The binder covers a largely helical surface of a bacterial MPN domain-containing protein, where a hydrophobic patch rich in valine is bordered by mostly basic side chains.

Target sequence: MTVAARVPVKALPPEDRPRERLLSRGPDALSSAELLAVLLRTGTKDSSAGEVAGRLLASFGSLHALSQAHPVELIRQAGIGPTKAGAVLAAFELGRRAASASPARRPVIRTPADASALVGPRMRHLDREHFRAVLLNTRHEVLDVTPVAVGGLDSAPIHPREVFKEAVRRSAAAVILVHNHPSGNPEPSGDDLRITTRLRDAGRVVGIEVLDHIIIGDGRFVSLRERGALAG

Starting minibinder, 73 residues: MEKYTIKFRRLLIELGKLDDKREEIVAKYGEDDERVKKIDEKYDEVEEELPKVYRKFLKEEKKEEKKKKYGKR

Backbone model:
């Protein structure tokens, strides 16, 4: 294998370097490989940190697979010694702890605004309708946010079993339904009202209460409970 | 009514197990395998029971509402 020509570090403006972009534009501006390169800090004699990061991801096949790596597997990778392996392991472990569903650390949903704050930042930007279920325990602590459907009701119907299979599996006591309108307008359609009633009724049978349905627009949301659509 | 909730939950658990098994078989043998067809047939059988349990729940719910309205006090 020939040694590929390296892009000189100085060929990139400072603002385009991963570390500088991370600090100036935030983590959303970086790819997974770029985030890993920042974490690794330096490359090797023959490879940049970016090249090492790319090979690391390719070697494990996905970010998820890399997150599950055993220390020995990481150290076997070219360019990854104990220090770099430790950094990667520590970063994923801190990420898991931050995302942990411990009672003291789990988000608690008390109001429609709490639900909107939880899901809105990730859903308002989506270019299609995404329907998700926020699964809650008896204290209304968030157990998970599970995907239910992508696309409008005219492309695929939402079946109650798809919501409640996962809710039962996770031992949820209650759920909050959420979806976005790519238009930015959170006002409910007739179909939104109908599916809300259908899912509420199924929830009564299954013993898992549907507390609300939140529709995410651009900077705004609608709670169907506040609009009276979930009154018994 | 608790018995119908338990039955409904058990049916949902079975559907989830069939989904998991289907994924395993498709990954291993492909969508057109005869084992996938058997799983789909079983799935349909279990799924057909959900509306029956739902309707029984609703009937029992109405009976309990009537008892509450005209019962004790």
């Amino acid at each position: 294998m020939t040694v590929a020509a390296r892009v000189p570090v100085k060929a990139l403006p400072p603002e385009d370097r991963p570390r500088e972009r991370l600090l100036s534009r935030g983590p959303d501006a970086l790819s997974s490989a770029e985030l890993l390169a920042v974490l690794l800090r330096t490359g090797t004699k023959d490879s940049s940190a970016g090249e090492v990061a790319g090979r690391l991801l390719a070697s494990f096949g996905s970010l998820h697979a890399l997150s599950q790596a055993h220390p020995v597997e990481l150290i076997r990778q070219a360019g990854i010694g104990p220090t770099k392996a430790g950094a990667v392991l520590a970063a994923f472990e801190l990420g898991r702890r931050a995302a942990s569903a411990s009672p003291a650390r789990r988000p608690v949903i008390r109001t429609p605004a709490d639900a909107s704050a939880l899901v809105g930042p990730r859903m308002r930007h989506l270019d299609r309708e995404h329907f998700r279920a926020v699964l809650l325990n008896t204290r209304h602590e968030v157990l998970d946010v599970t995907p239910v459907a992508v696309g409008g009701l005219d492309s695929a119907p939402i079946h109650p079993r798809e919501v409640f299979k996962e809710a039962v599996r996770r031992s949820a006591a209650a759920v909050i339904l959420v979806h976005n309108h790519p238009s930015g307008n959170p006002e409910p359609s007739g179909d939104d009202l109908r599916i809300t009633t259908r899912l509420r009724d199924a929830g009564r049978v299954v013993g898992i209460e549907v507390l609300d349905h939140i529709i995410i627009g651009d900077g705004r949301f609608v709670s169907l409970r506040e609009r009276g659509a979930l009154a018994g | 009514m608790e018995k119908y909730t338990i039955k409904f939950r058990r049916l949902l658990i079975e559907l989830g197990k069939l989904d998991d098994k289907r994924e395993e078989i498709v990954a291993k043998y492909g969508e057109d395998d005869e084992r996938v067809k058997k799983i789909d047939e079983k799935y349909d059988e279990v799924e057909e029971e959900l509306p029956k349990v739902y309707r029984k729940f609703l009937k029992e719910e109405k009976k309990e509402e009537k008892k509450k309205k005209y019962g004790k006090r």

One target helix presents Arg161, Phe164, Lys165, Val168 and Arg169, and another presents Asp201, Arg204, Val205 and Val206. Two binder helices lie against them. The structures and binding effects described here are computed, and however reasonable they look, none has been measured. Each variant is compared with its parent, the best design up to that point.

## Variant 1: position 15

Glutamine goes in place of binder Leu15, which grazes target Arg161 and Lys165 from the first helix. Predicted binding is weaker, and leucine stays. The variant has no reliable pose, but a polar amide may be a poorer neighbour for the hydrocarbon stems of these side chains.

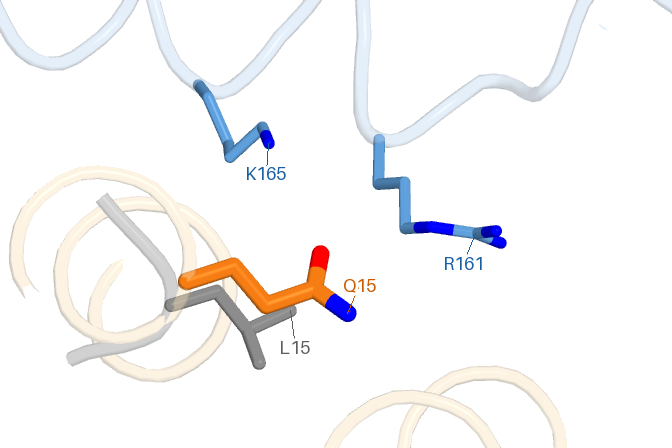
Glutamine (orange) in place of Leu15 (gray), overlaid on the parent's pose beside target Arg161 and Lys165 (blue). The close-ups each come from a single predicted structure, whose polar contacts are dashed; the description keeps to bonds found in a majority of the models.

## Variant 2: position 8

This variant has glutamine in place of Phe8, a first-helix residue resting on target Val205 and Val206. The modelled interaction gets weaker, so the mutation is dropped. The binder's placement is uncertain, though glutamine probably covers the valines less well than a ring.

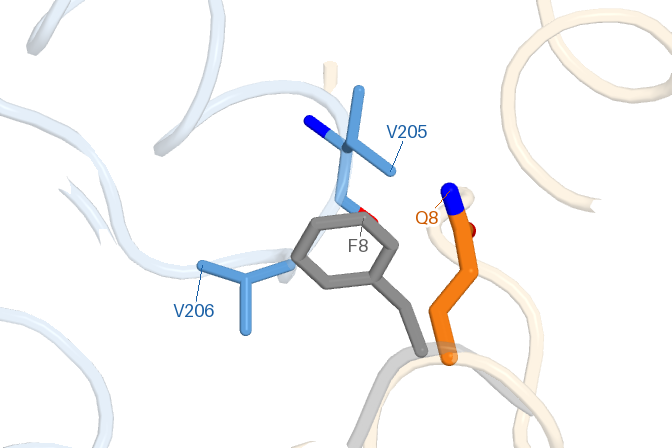
Glutamine in place of Phe8, overlaid on the parent's pose with target Val205 and Val206.

## Variant 3: position 57

On the second helix, tyrosine stands in place of Phe57, which lies against target Arg204 and Val205. Predicted binding is reduced, and phenylalanine remains. No dependable pose shows why, but the added hydroxyl may be costly to bury.

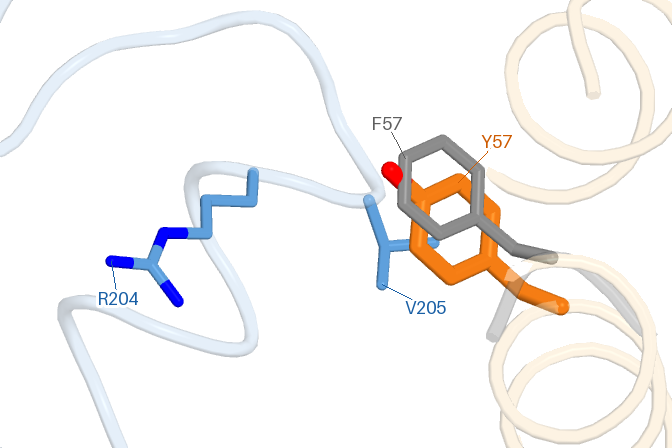
Tyrosine in place of Phe57, near target Arg204 and Val205.

## Variant 4: positions 8 and 47

Arginine in place of Phe8 comes with aspartate in place of Glu47. The ring covers target Val205 and Val206, while the second-helix glutamate forms a salt bridge with target Arg161. Predicted binding is weaker, and the pair is set aside. The pose is unresolved, and this variant alone cannot distinguish the effects of a charge beside the valines and a shorter acid.

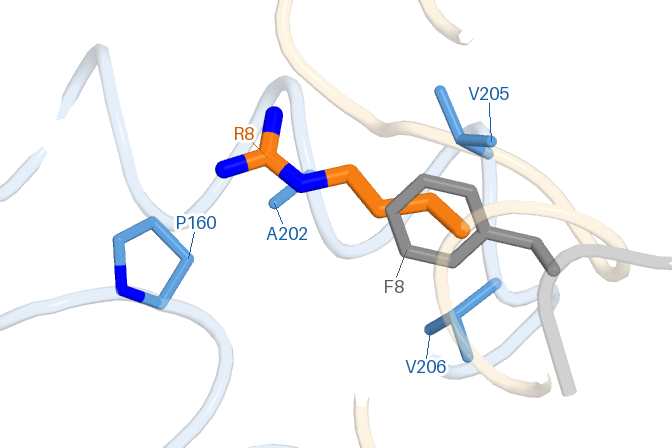
Arginine in place of Phe8, overlaid on the parent's pose with target Pro160, Ala202, Val205 and Val206.

## Variant 5: position 58

Arginine is tried in place of Leu58, which brushes target Arg204 from the second helix. The modelled interaction weakens, leaving the parent as it is. No trustworthy pose emerges, but repulsion between the two arginines is plausible.

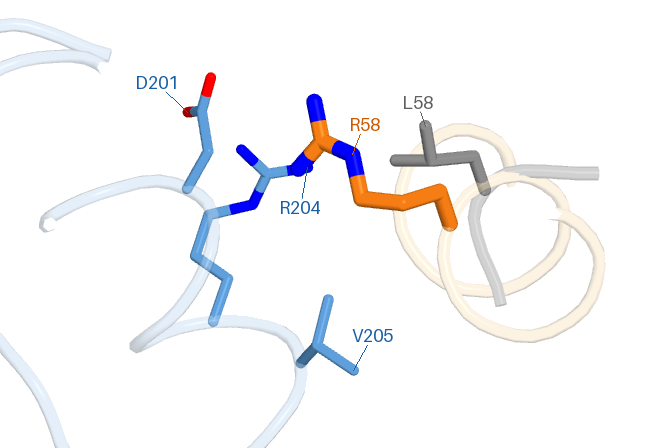
Arginine in place of Leu58, overlaid on the parent's pose with target Asp201, Arg204 and Val205.

## Variant 6: position 20

The first helix receives glycine in place of Asp20, the salt-bridge partner of target Arg169. Predicted binding is reduced, so aspartate stays. The geometry is uncertain, but glycine removes the charge and may also loosen the helix.

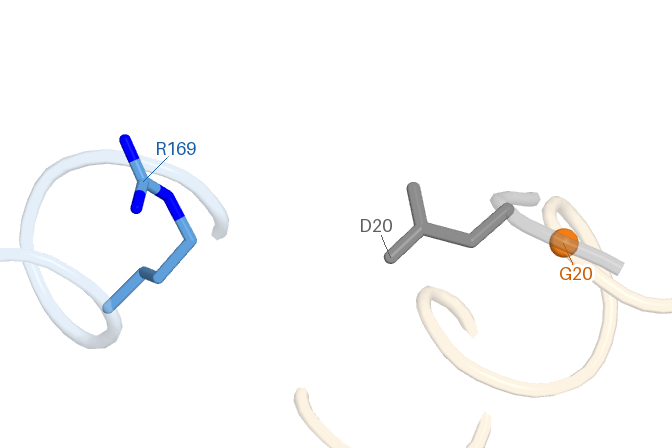
Glycine in place of Asp20, near target Arg169.

## Variant 7: positions 8 and 47

Leucine goes in place of Phe8, over target Val205 and Val206, and lysine in place of Glu47, which pairs with target Arg161. The modelled interaction gets weaker, and neither mutation is kept. The complex cannot be placed reliably. Reduced cover of the valines and repulsion from Arg161 could each contribute.

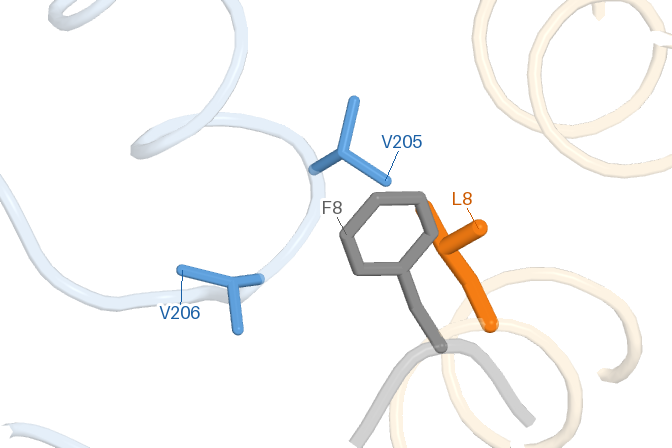
Leucine in place of Phe8, overlaid on the parent's pose with target Val205 and Val206.

## Variant 8: position 47

The sole mutation is aspartate in place of Glu47, which lies against target Arg161 and pairs with its charge. Predicted binding is stronger, and this variant becomes the parent. Asp47 preserves both interactions, and binder Tyr43 now also rests on Arg161, perhaps because the shorter acid holds the arginine in a more accessible position. This points to Arg8 as the likely liability in variant 4.

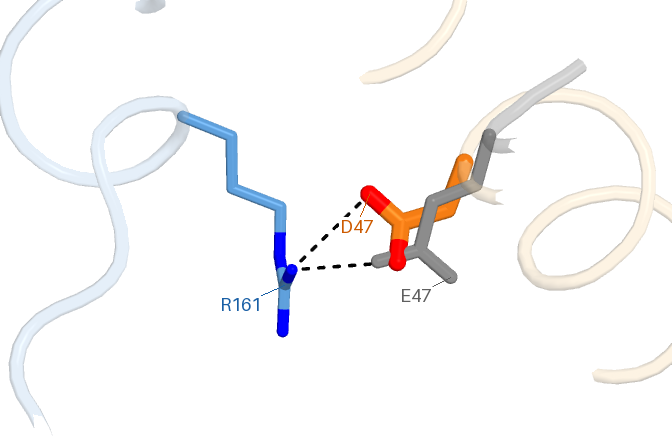
Aspartate in place of Glu47, beside target Arg161.

## Variant 9: position 17

Aspartate appears in place of Lys17, a first-helix residue in marginal contact with target Arg169. Predicted binding is essentially unchanged, and lysine is retained. Asp17 forms a salt bridge with Arg169, and binder Arg9, Leu12 and Ile13 gain packing contacts. However, binder Tyr43, Tyr54 and Phe57 lose their packing against target Arg161, Asp201 and Arg204, respectively. Gains on one helix may offset losses on the other.

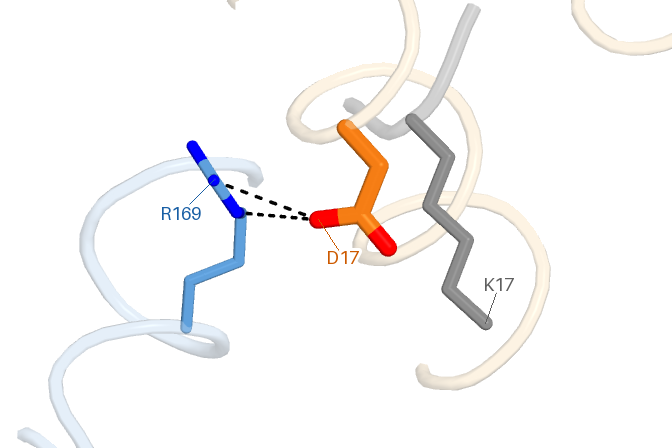
Aspartate in place of Lys17, beside target Arg169.

## Variant 10: position 61

Glutamine stands in place of Glu61, which forms a salt bridge from the second helix to target Arg204. Predicted binding is weaker, so glutamate remains. Gln61 makes no lasting contact despite its similar size, suggesting that the charge is what matters.

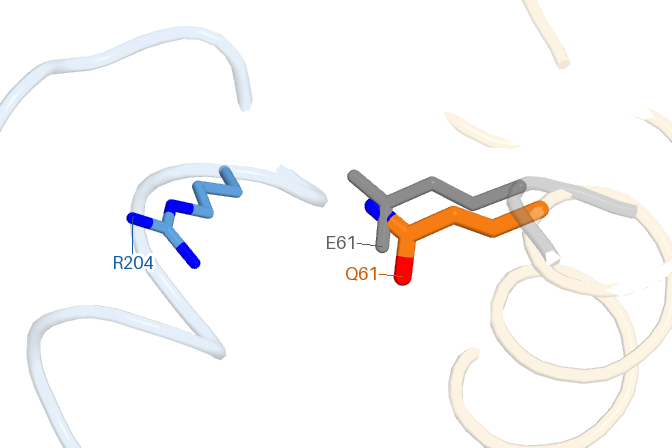
Glutamine in place of Glu61, near target Arg204.

## Variant 11: position 5

Early in the first helix, tyrosine goes in place of Thr5, which hydrogen-bonds to the backbone of target Val205 and touches Val206. The modelled interaction gets much weaker, and threonine stays. There is no credible pose, but the bulky ring probably cannot reproduce threonine's close approach to the backbone.

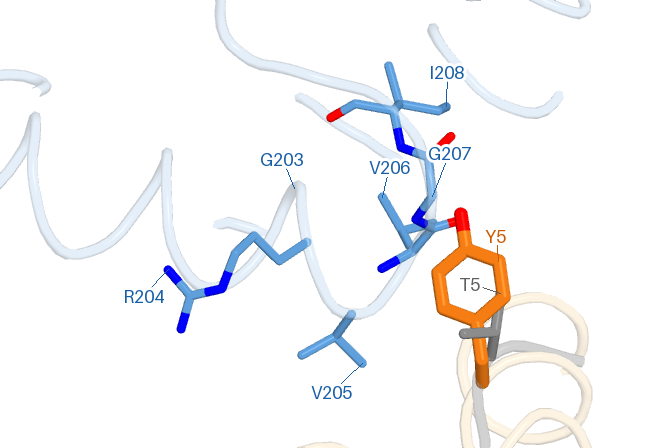
Tyrosine in place of Thr5, overlaid on the parent's pose with target Gly203 through Ile208.

## Variant 12: position 51

This variant carries glutamate in place of Pro51, a second-helix residue without persistent target contact. Predicted binding is improved, and the mutation is carried forward. Glu51 has no stable contact either, so contacts do not explain the gain. Removing proline may steady the helix that presents binder Asp47 and Tyr54.

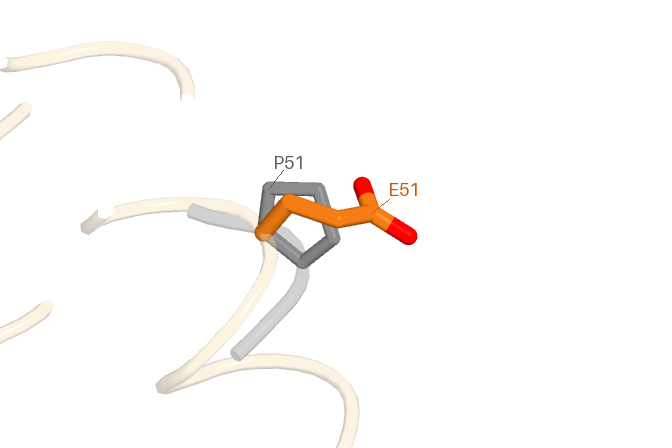
Glutamate in place of Pro51, with no target residue close enough to draw.

## Variant 13: position 12

Isoleucine is tried in place of Leu12, which reaches from the first helix to target Arg161, Phe164, Lys165 and Val206. Predicted binding is greatly reduced, and leucine is kept. Ile12 still touches Arg161 and Lys165 and adds Val168, but loses Phe164 and Val206, while binder Thr5 gains packing against target Val205. Branching nearer the backbone probably keeps isoleucine from settling between the target helices.

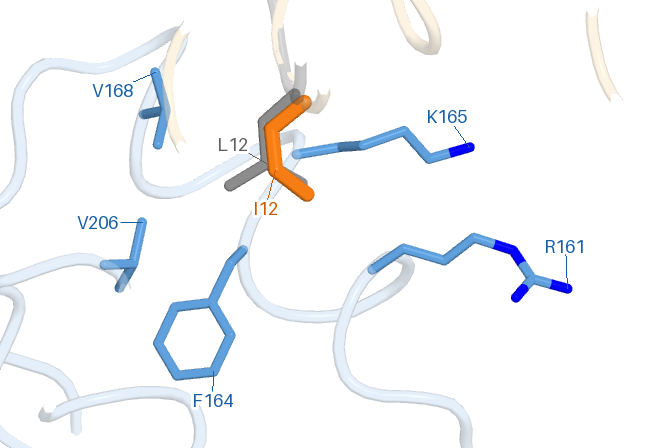
Isoleucine in place of Leu12, with target Arg161, Phe164, Lys165, Val168 and Val206.

## Variant 14: positions 20 and 54

Tryptophan in place of Asp20 accompanies arginine in place of Tyr54. The aspartate pairs with target Arg169, and the second-helix tyrosine lies across target Asp201, Ala202 and Val205. Predicted binding is much weaker, and both mutations are discarded. Trp20 holds no steady contact, Arg54 only skims Val205, and binder Gly16 loses its backbone hydrogen bond to Arg169. Losses at either site could be responsible.

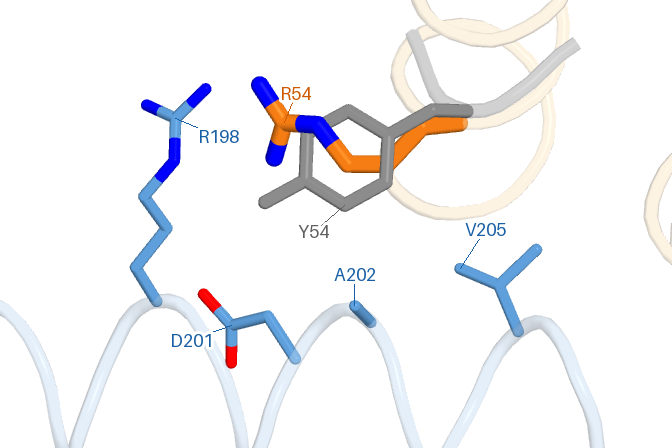
Arginine in place of Tyr54, with target Arg198, Asp201, Ala202 and Val205.

## Variant 15: position 58

Tyrosine goes in place of Leu58, which in this parent lightly contacts target Asp201 and Arg204. The modelled interaction gets stronger, making this the new parent. Tyr58 lies against Asp201, Arg204 and Val205 and hydrogen-bonds to the Asp201 backbone, although binder Phe57 no longer rests on Arg204. A ring with a polar tip appears to engage surface that leucine hardly reaches.

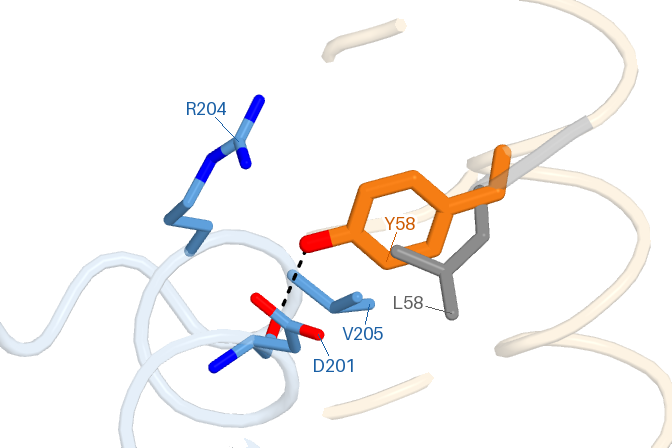
Tyrosine in place of Leu58, with target Asp201, Arg204 and Val205.

## Variant 16: positions 8 and 42

Tyrosine stands in place of Phe8, which covers target Val205 and Val206, and arginine in place of Lys42, a second-helix residue with no regular target contact. Predicted binding is improved, and both mutations are adopted. Tyr8 keeps the valine contacts and Arg42 gains none, so the contacts neither explain the improvement nor assign it to one mutation.

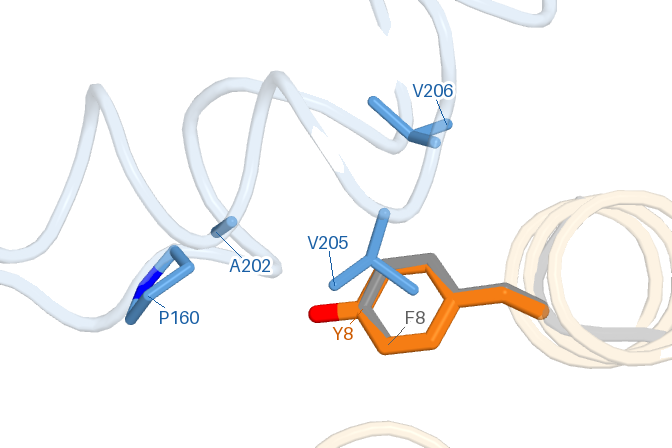
Tyrosine in place of Phe8, with target Pro160, Ala202, Val205 and Val206.

## Variant 17: positions 47 and 58

Tyrosine in place of Asp47 is combined with glycine in place of Tyr58. The aspartate pairs with target Arg161, while Tyr58 hydrogen-bonds to target Asp201 and Arg204 and touches Val205. The modelled interaction becomes far weaker, and the parent stands. No reliable pose is available, but losing the salt bridge, the ring or both is the likely cause.

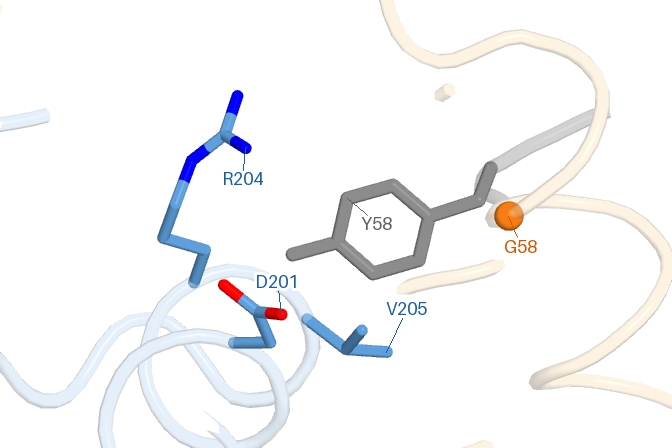
Glycine in place of Tyr58, overlaid on the parent's pose with target Asp201, Arg204 and Val205.

## The resulting design

Variant 16 is the best overall, carrying Tyr8, Arg42, Asp47, Glu51 and Tyr58. Its predicted binding is much stronger than that of the starting design, and its interface is modelled with confidence.

Final sequence: MEKYTIKYRRLLIELGKLDDKREEIVAKYGEDDERVKKIDERYDEVDEELEKVYRKFYKEEKKEEKKKKYGKR

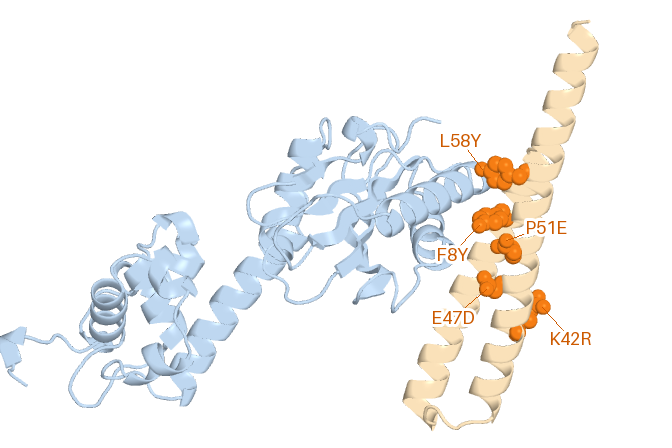
The whole final complex, with the target pale blue, the binder pale orange and side chains that differ from the start as orange spheres.

## What the predictions favor

At the centre, the predictions favor leucine at binder position 12, spanning both target helices, and a small hydrogen-bonding residue such as Thr5 against the target backbone. Aromatic rings at positions 8, 54, 57 and 58 surround target Val205. Tyrosine suits position 58, where it finds hydrogen-bond partners, and is accepted at 8, whereas 57 prefers phenylalanine.

Around this patch, binder Asp19, Asp20, Asp47 and Glu61 meet target Lys165, Arg169, Arg161 and Arg204, respectively, with the shorter acid preferred at 47. A further salt bridge from position 17 brings no predicted gain. Leucine fares better than glutamine at 15, and glutamate better than proline within the helix at 51.

The predictions argue against removing the acids at the rim, replacing the rings over the valines with flexible polar side chains, and placing a positive charge beside target Arg204. Among single mutations, bulky tyrosine at position 5 and isoleucine at position 12 cost the most predicted binding.